A lone histidine sits among the arginines, prolines and hydrophobic side chains of this site on a response regulator transcription factor from Microbacteriaceae. Our binder is a helical minibinder of 85 residues. Structures and outcomes alike are computed rather than measured, with each effect read from a comparison of predicted interfaces.

Target sequence: MHAPAFSRRAREAIARLGPPTSPRSPLSPLSPREAEVAELVGAGMTNREVAHRLFLSERTVENHVSNILQRLGLPNRAAVAAWVSRQHPA

Starting binder: SPEEEAFYAAYAELDNLISDFAYLGQLGNPKVQAKIEEMMDIAKEQAPSSDEFKKELLAILKNLKERLDPEELDALRRMVEKAIA

The predicted pose of the binder on its target:
Amino acid sequence: MHAPAFSRRAREAIARLGPPTSPRSPLSPLSPREAEVAELVGAGMTNREVAHRLFLSERTVENHVSNILQRLGLPNRAAVAAWVSRQHPA
Amino acid sequence: SPEEEAFYAAYAELDNLISDFAYLGQLGNPKVQAKIEEMMDIAKEQAPSSDEFKKELLAILKNLKERLDPEELDALRRMVEKAIA
């Protein structure tokens, strides 16, 4: 199974969150990896499922989720799903 | 354990750094490569074992293998191979 490529559409979608000006730009709330993790969480995936999908350990996914919560100021995993939903209004 | 927590925190930062610069198309830039290699050294120091470090670093390469153009993939492969050698 192939992981998704960094397509023009994916780069454009992530760019709407703000481009990085350094490894984690103040203008971008999430890194490209964090955005991928957030999207999969929003789709209802467990950390194990996200880890398998992205070829990461569950522990690494846990850290990405923690970083997402901190960067977005969100209290829990369910709030991430709600936030992701607001990014896709349809 | 605190050592494992430190490693996976450092590894997540490394994964973020690589994905940021992959998104920007900058993995071929020598200054970017130096920053990535510095972070690889940090993650290596935090790793519970050389085998765990190698496994996690090869996972990054596997994740990005089909997502990078050939020149960026070659740069990432070289950095990973150097770090785990």

Each step makes one or more replacements in the best binder so far, called the incumbent, and compares the result with it.

## Step 1: A12N and D15W

Q: Which direction does predicted binding move with A12N and D15W?

A: Downward. The binder's first helix gains an amide and trades an acid for a bulky ring. Neither design can be placed reliably on the target, so contacts offer no explanation.

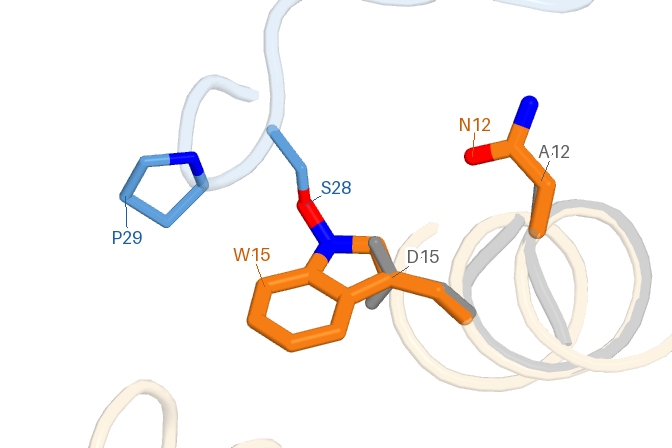
A12N and D15W near target S28 and P29, with old side chains gray, new ones orange and target residues blue. Throughout, dashed lines are the polar contacts of just the one model drawn; the text goes by what most predictions agree on, which may be fewer bonds.

## Step 2: D15T and R67L

Q: After D15T and R67L, is the binder expected to attach better?

A: No, less well. The first helix loses a negative charge and a binder loop loses a positive one. With docking still uncertain, neither replacement can be singled out.

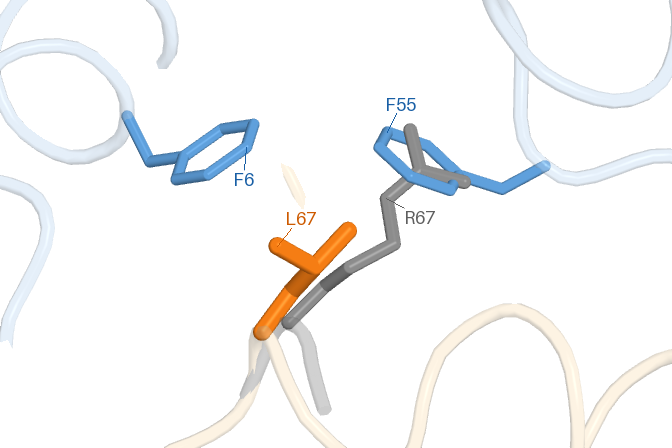
R67L, overlaid beside target F6 and F55.

## Step 3: A12Y

Q: Would A12Y count as an affinity-maturing change?

A: No, it erodes predicted affinity. A methyl group on the first helix becomes a large phenol. The position may prefer something small, though no dependable structure shows why.

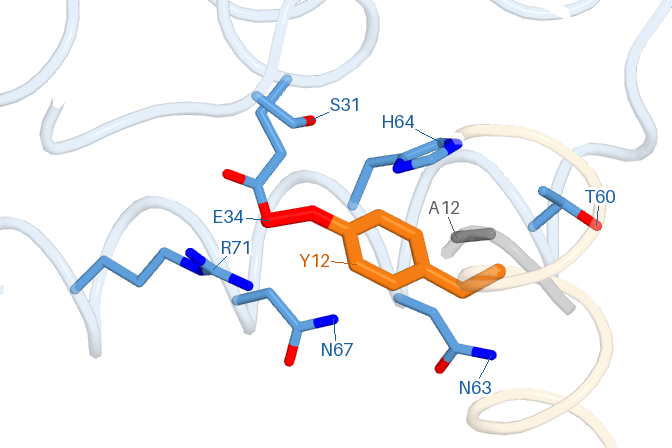
A12Y with target residues including T60, N63, H64 and N67.

## Step 4: L17V

Q: Is the L17V variant a predicted improvement over the incumbent?

A: No, it is on par. This first-helix side chain shortens but stays hydrophobic, and the binder's placement remains unresolved. Leucine stays.

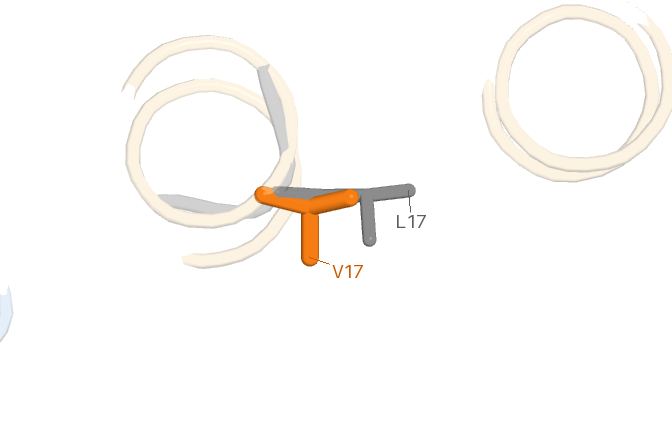
L17V in overlay, with no target residue near enough to draw.

## Step 5: Y23K and R67D

Q: Which way does computed binding go with Y23K and R67D?

A: Nowhere; it stays about flat. A ring on the first helix becomes a flexible cation, and the loop position reverses its charge. Neither design docks convincingly, and the pair is dropped.

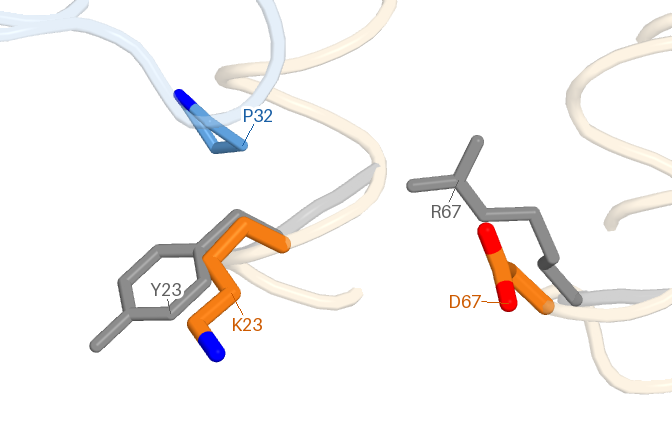
Y23K and R67D, overlaid with target P32.

## Step 6: D15K

Q: Does D15K make the modelled binder attach better than before?

A: No, it attaches less well. Charge reversal is the only change, which suggests that the acid at binder position 15 is useful, although there are no trustworthy contacts to check.

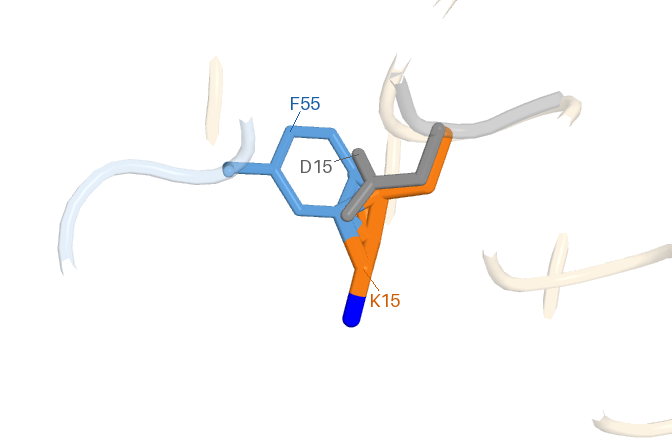
D15K, overlaid near target F55.

## Step 7: A12Q

Q: Is A12Q predicted to mature affinity?

A: No, it erodes it. Glutamine, like tyrosine, is larger than alanine and fares worse here. Size is a plausible reason, but the geometry is too uncertain to confirm it. The start remains the incumbent.

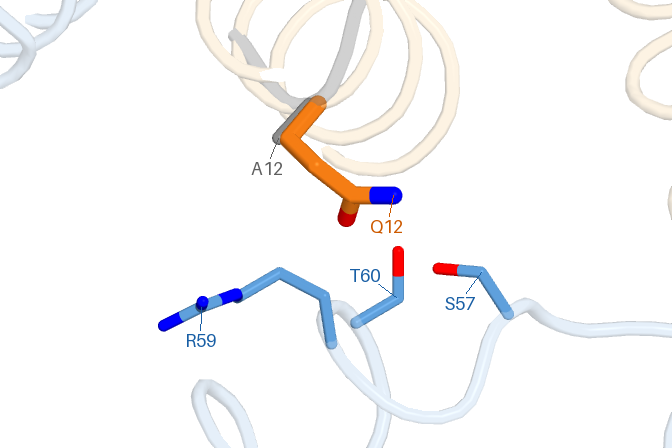
A12Q, overlaid near target S57, R59 and T60.

## Step 8: A59G

Q: Does the A59G variant improve on the incumbent?

A: Yes, it is a predicted improvement and becomes the incumbent. The binder now takes a well-defined position, with G59 in its third helix grazing target F55. Glycine usually destabilizes a helix, but losing the methyl group may let this one approach the target's ring.

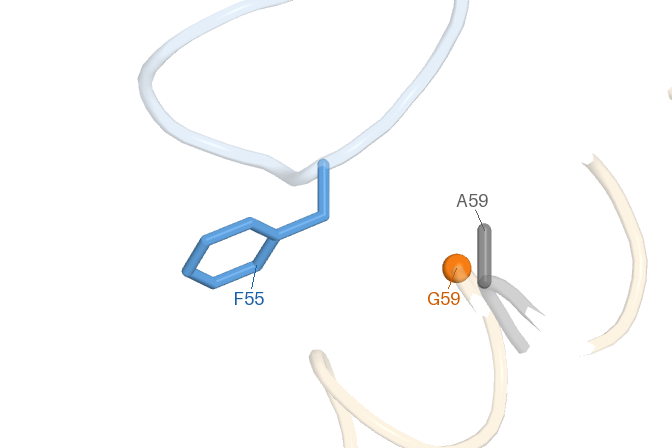
A59G beside target F55.

## Step 9: A12L and D15E

Q: Where do A12L and D15E take predicted binding?

A: Sharply downward. In the incumbent, binder A12 rests against target N63, while binder D15 forms a salt bridge with target R33 and a hydrogen bond with the histidine, target H64. With both side chains enlarged, the defined docking is lost. Glutamate keeps the charge, so poor fit at either position seems likely.

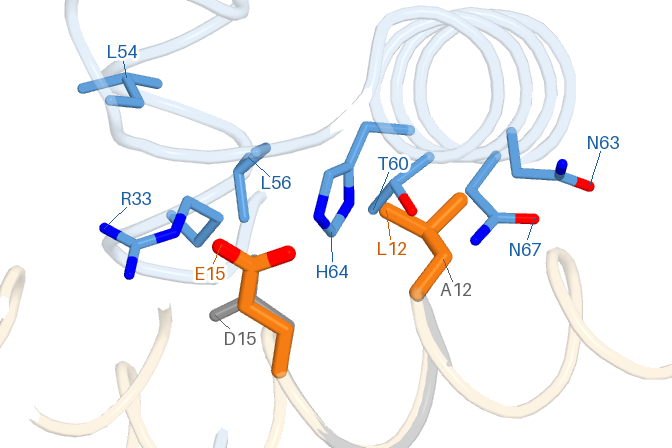
A12L and D15E on the earlier pose, with target R33, N63 and H64.

## Step 10: Y8R and F21D

Q: With Y8R and F21D, should we expect better attachment?

A: No, the predicted attachment is far poorer, and placement becomes uncertain. Binder Y8 lies against target R59 in the incumbent, where an arginine could be repelled. Binder F21, also in the first helix, has no consistent target partner, but an acid there might disturb the fold. Either could be responsible.

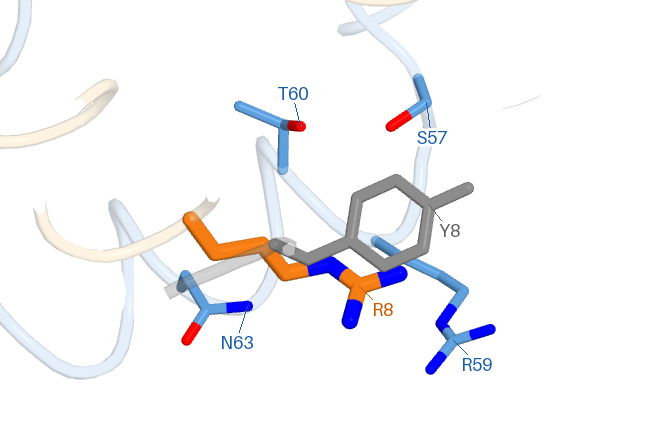
Y8R on the earlier pose, with target S57, R59, T60 and N63.

## Step 11: R67W

Q: Would R67W be considered affinity-maturing?

A: No, computed affinity stays roughly flat. Binder R67 touches target P4 and A5 and pairs with target E36, but it also sits near the like charge of target R33. Tryptophan only brushes target R8 and R11. Losing an attraction and a repulsion together may even out, and arginine is retained.

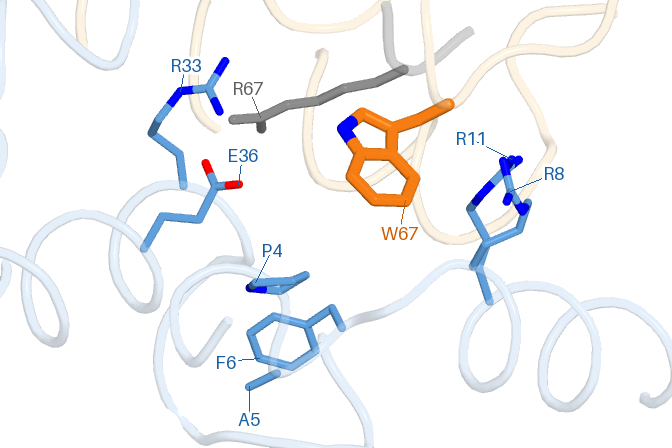
R67W with target P4, A5, R8, R11, R33 and E36.

## Step 12: A12H and D15Q

Q: Is the variant with A12H and D15Q an improvement?

A: No, it is a large predicted setback. A ring replaces the methyl next to target N63, and a neutral amide replaces the acid that engages target R33 and H64. No reliable docking remains. Crowding, the missing charge or both could account for that.

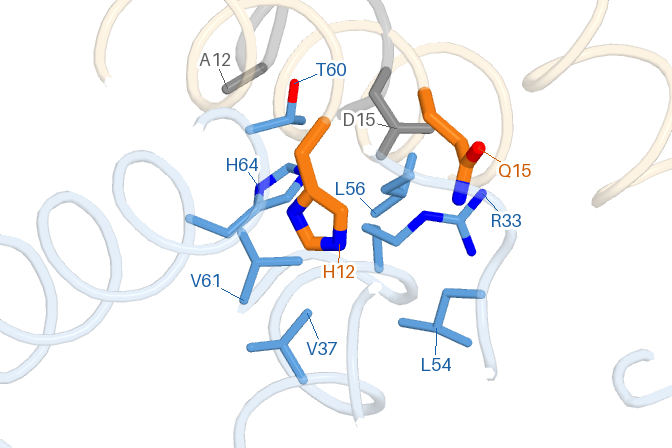
A12H and D15Q on the earlier pose, with target R33, T60 and H64.

## Step 13: L64Y

Q: Which direction does modelled binding move with L64Y?

A: Strongly upward, giving a new incumbent. Leucine at this third-helix position makes no lasting target contact, and tyrosine only just reaches target R33. However, the whole binder shifts. Its S19 now meets target P32 and hydrogen-bonds to the backbone of target R33, while its Y23 leaves target F6 and I14 for P23. The gain may owe more to this reseating than to the tyrosine's own contact.

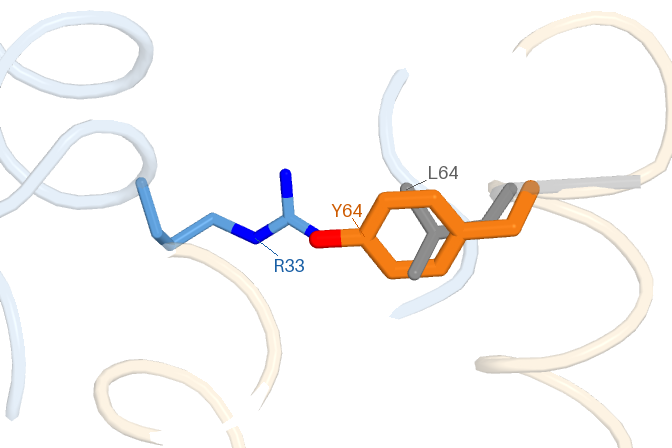
L64Y, overlaid beside target R33.

## Step 14: E56I

Q: After E56I, is the binder predicted to attach better?

A: No, far less well. Binder E56, in the third helix, lightly touches target S57 and T60, whereas isoleucine finds no steady partner. Binder Y23 also loses target P23, and binder E45 loses a salt bridge to target R9. A carboxylate probably suits the serine and threonine hydroxyls better than a hydrocarbon does.

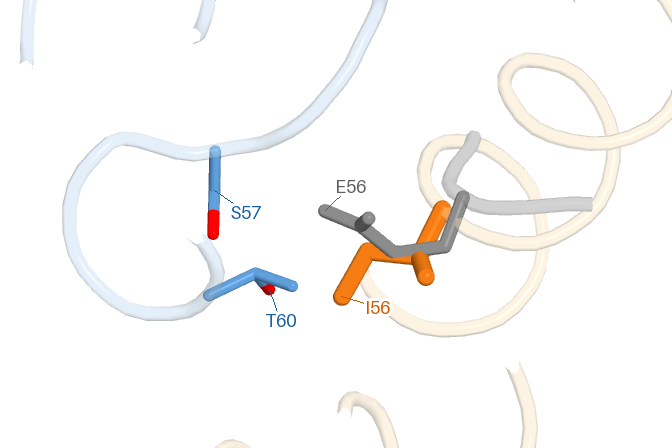
E56I near target S57 and T60.

## Step 15: Y8F

Q: Does Y8F mature the predicted affinity?

A: No, it stays about level, and tyrosine is kept. Both rings lie against target R59, so the hydroxyl seems dispensable. The binder shifts, moving its Y23 from target P23 to I14 and parting its E45 from target R9. The same two contacts vanish with E56I, which hints that they do not alone explain that decline.

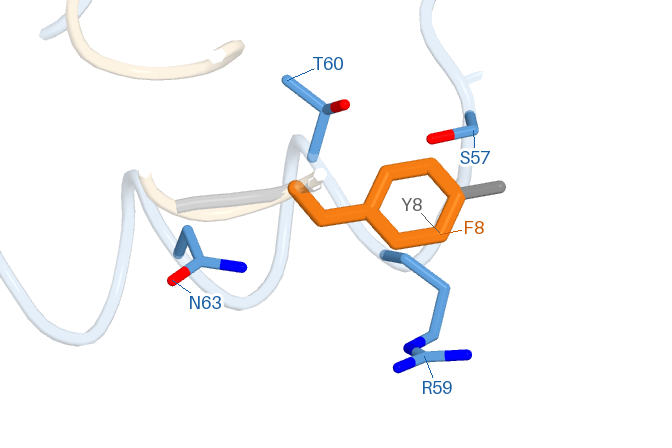
Y8F, overlaid with target S57, R59, T60 and N63.

## Step 16: D20E and V32A

Q: Do D20E and V32A together improve on the incumbent?

A: Yes, they improve predicted binding, and both carry forward. On the first helix, binder D20 touches target S22 and forms a salt bridge with target R24; the longer E20 instead lies against target P20, S31 and P32. Binder Y23 loses target P23. Binder position 32, in the second helix, has no regular target contact before or after. The visible change centers on E20, but the credit cannot be divided.

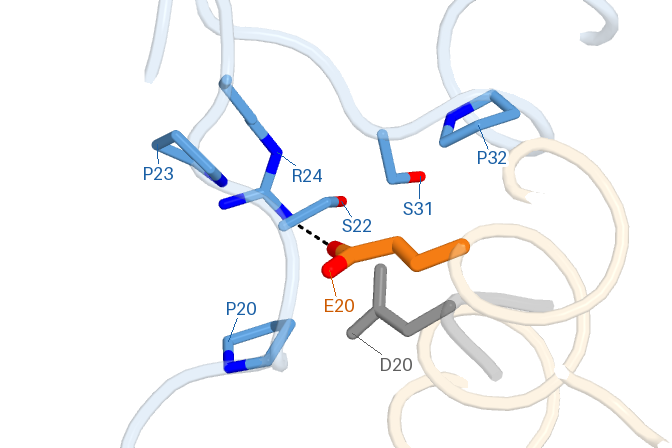
D20E with target P20, S22, R24, S31 and P32.

## Step 17: D15N

Q: Which way does D15N move predicted binding?

A: Steeply downward, and the docking becomes uncertain. Asparagine is nearly the size of aspartate and can still form hydrogen bonds, but it cannot make the salt bridge to target R33. This single replacement is the clearest sign that the spot beside target R33 and H64 calls for negative charge.

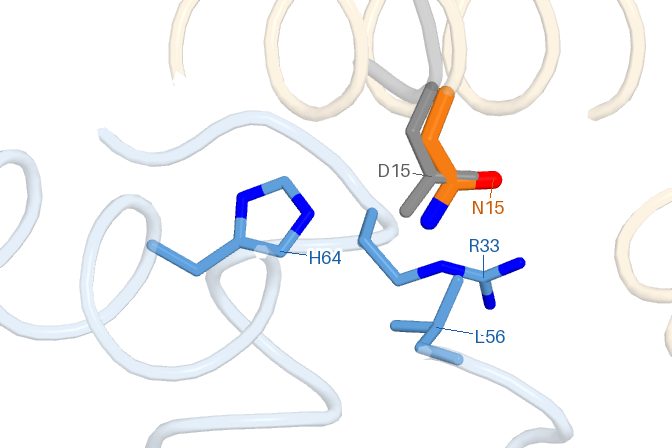
D15N on the earlier pose, with target R33, L56 and H64.

## Step 18: Y64E

Q: Is the binder expected to attach better after Y64E?

A: No, it attaches less well, even though a glancing contact with target R33 becomes a salt bridge. The binder shifts, and its N63 loses hydrogen bonds to target R33 and the backbone of target L54, merely resting against L54 instead. The new charge pair apparently fails to repay those losses.

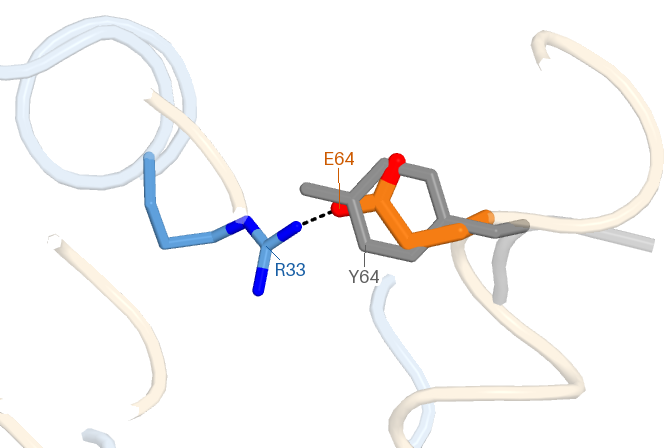
Y64E, overlaid beside target R33.

## Step 19: K35V and N63V

Q: Would K35V with N63V count as affinity maturation?

A: No, the pair erodes computed affinity. In the second helix, binder K35 hydrogen-bonds to the backbone of target P19, whereas valine touches target A13. In the third, binder N63 gives up its hydrogen bonds for valine's contact with target L54 and F55. The binder shifts, bringing its E13 against target F6 and its F21 against target I14 and L17. The added packing seems a poor trade for the polar bonds, though neither replacement is tested alone.

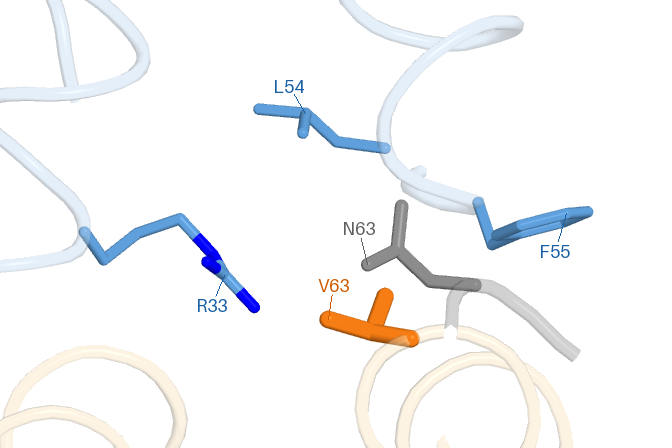
N63V with target R33, L54 and F55.

## What this target wants

The best design carries D20E, V32A, A59G and L64Y, and it is predicted to bind far better than the start.

Final binder: SPEEEAFYAAYAELDNLISEFAYLGQLGNPKAQAKIEEMMDIAKEQAPSSDEFKKELLGILKNYKERLDPEELDALRRMVEKAIA

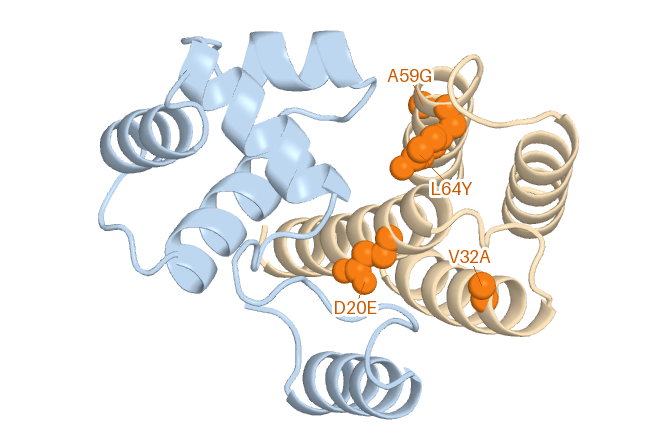
The final complex, with the target pale blue, the binder pale orange and side chains that differ from the start as orange spheres.

The predictions favor, most consistently, an aspartate at binder position 15, engaging target R33 and H64. Along the same helix they favor a small residue at 12 and an aromatic ring at 8, against target R59. Binder S19 bonds to the backbone of target R33, and binder E20, favored jointly with A32, lies against target P20, S31 and P32. On the second helix, binder M39 and I42 cover the hydrophobic target residues A13, I14 and L17, though no step tests them.

On the third helix, the predictions favor glycine at 59, tyrosine at 64 and glutamate at 56, which hydrogen-bonds to target S57 in the final model. They also favor keeping binder K35 and N63, as a pair, for their hydrogen bonds. They argue against neutralizing or reversing the binder's charge at 15, enlarging position 12, exchanging these polar contacts for hydrophobic ones, or adding a salt bridge at the expense of neighboring hydrogen bonds.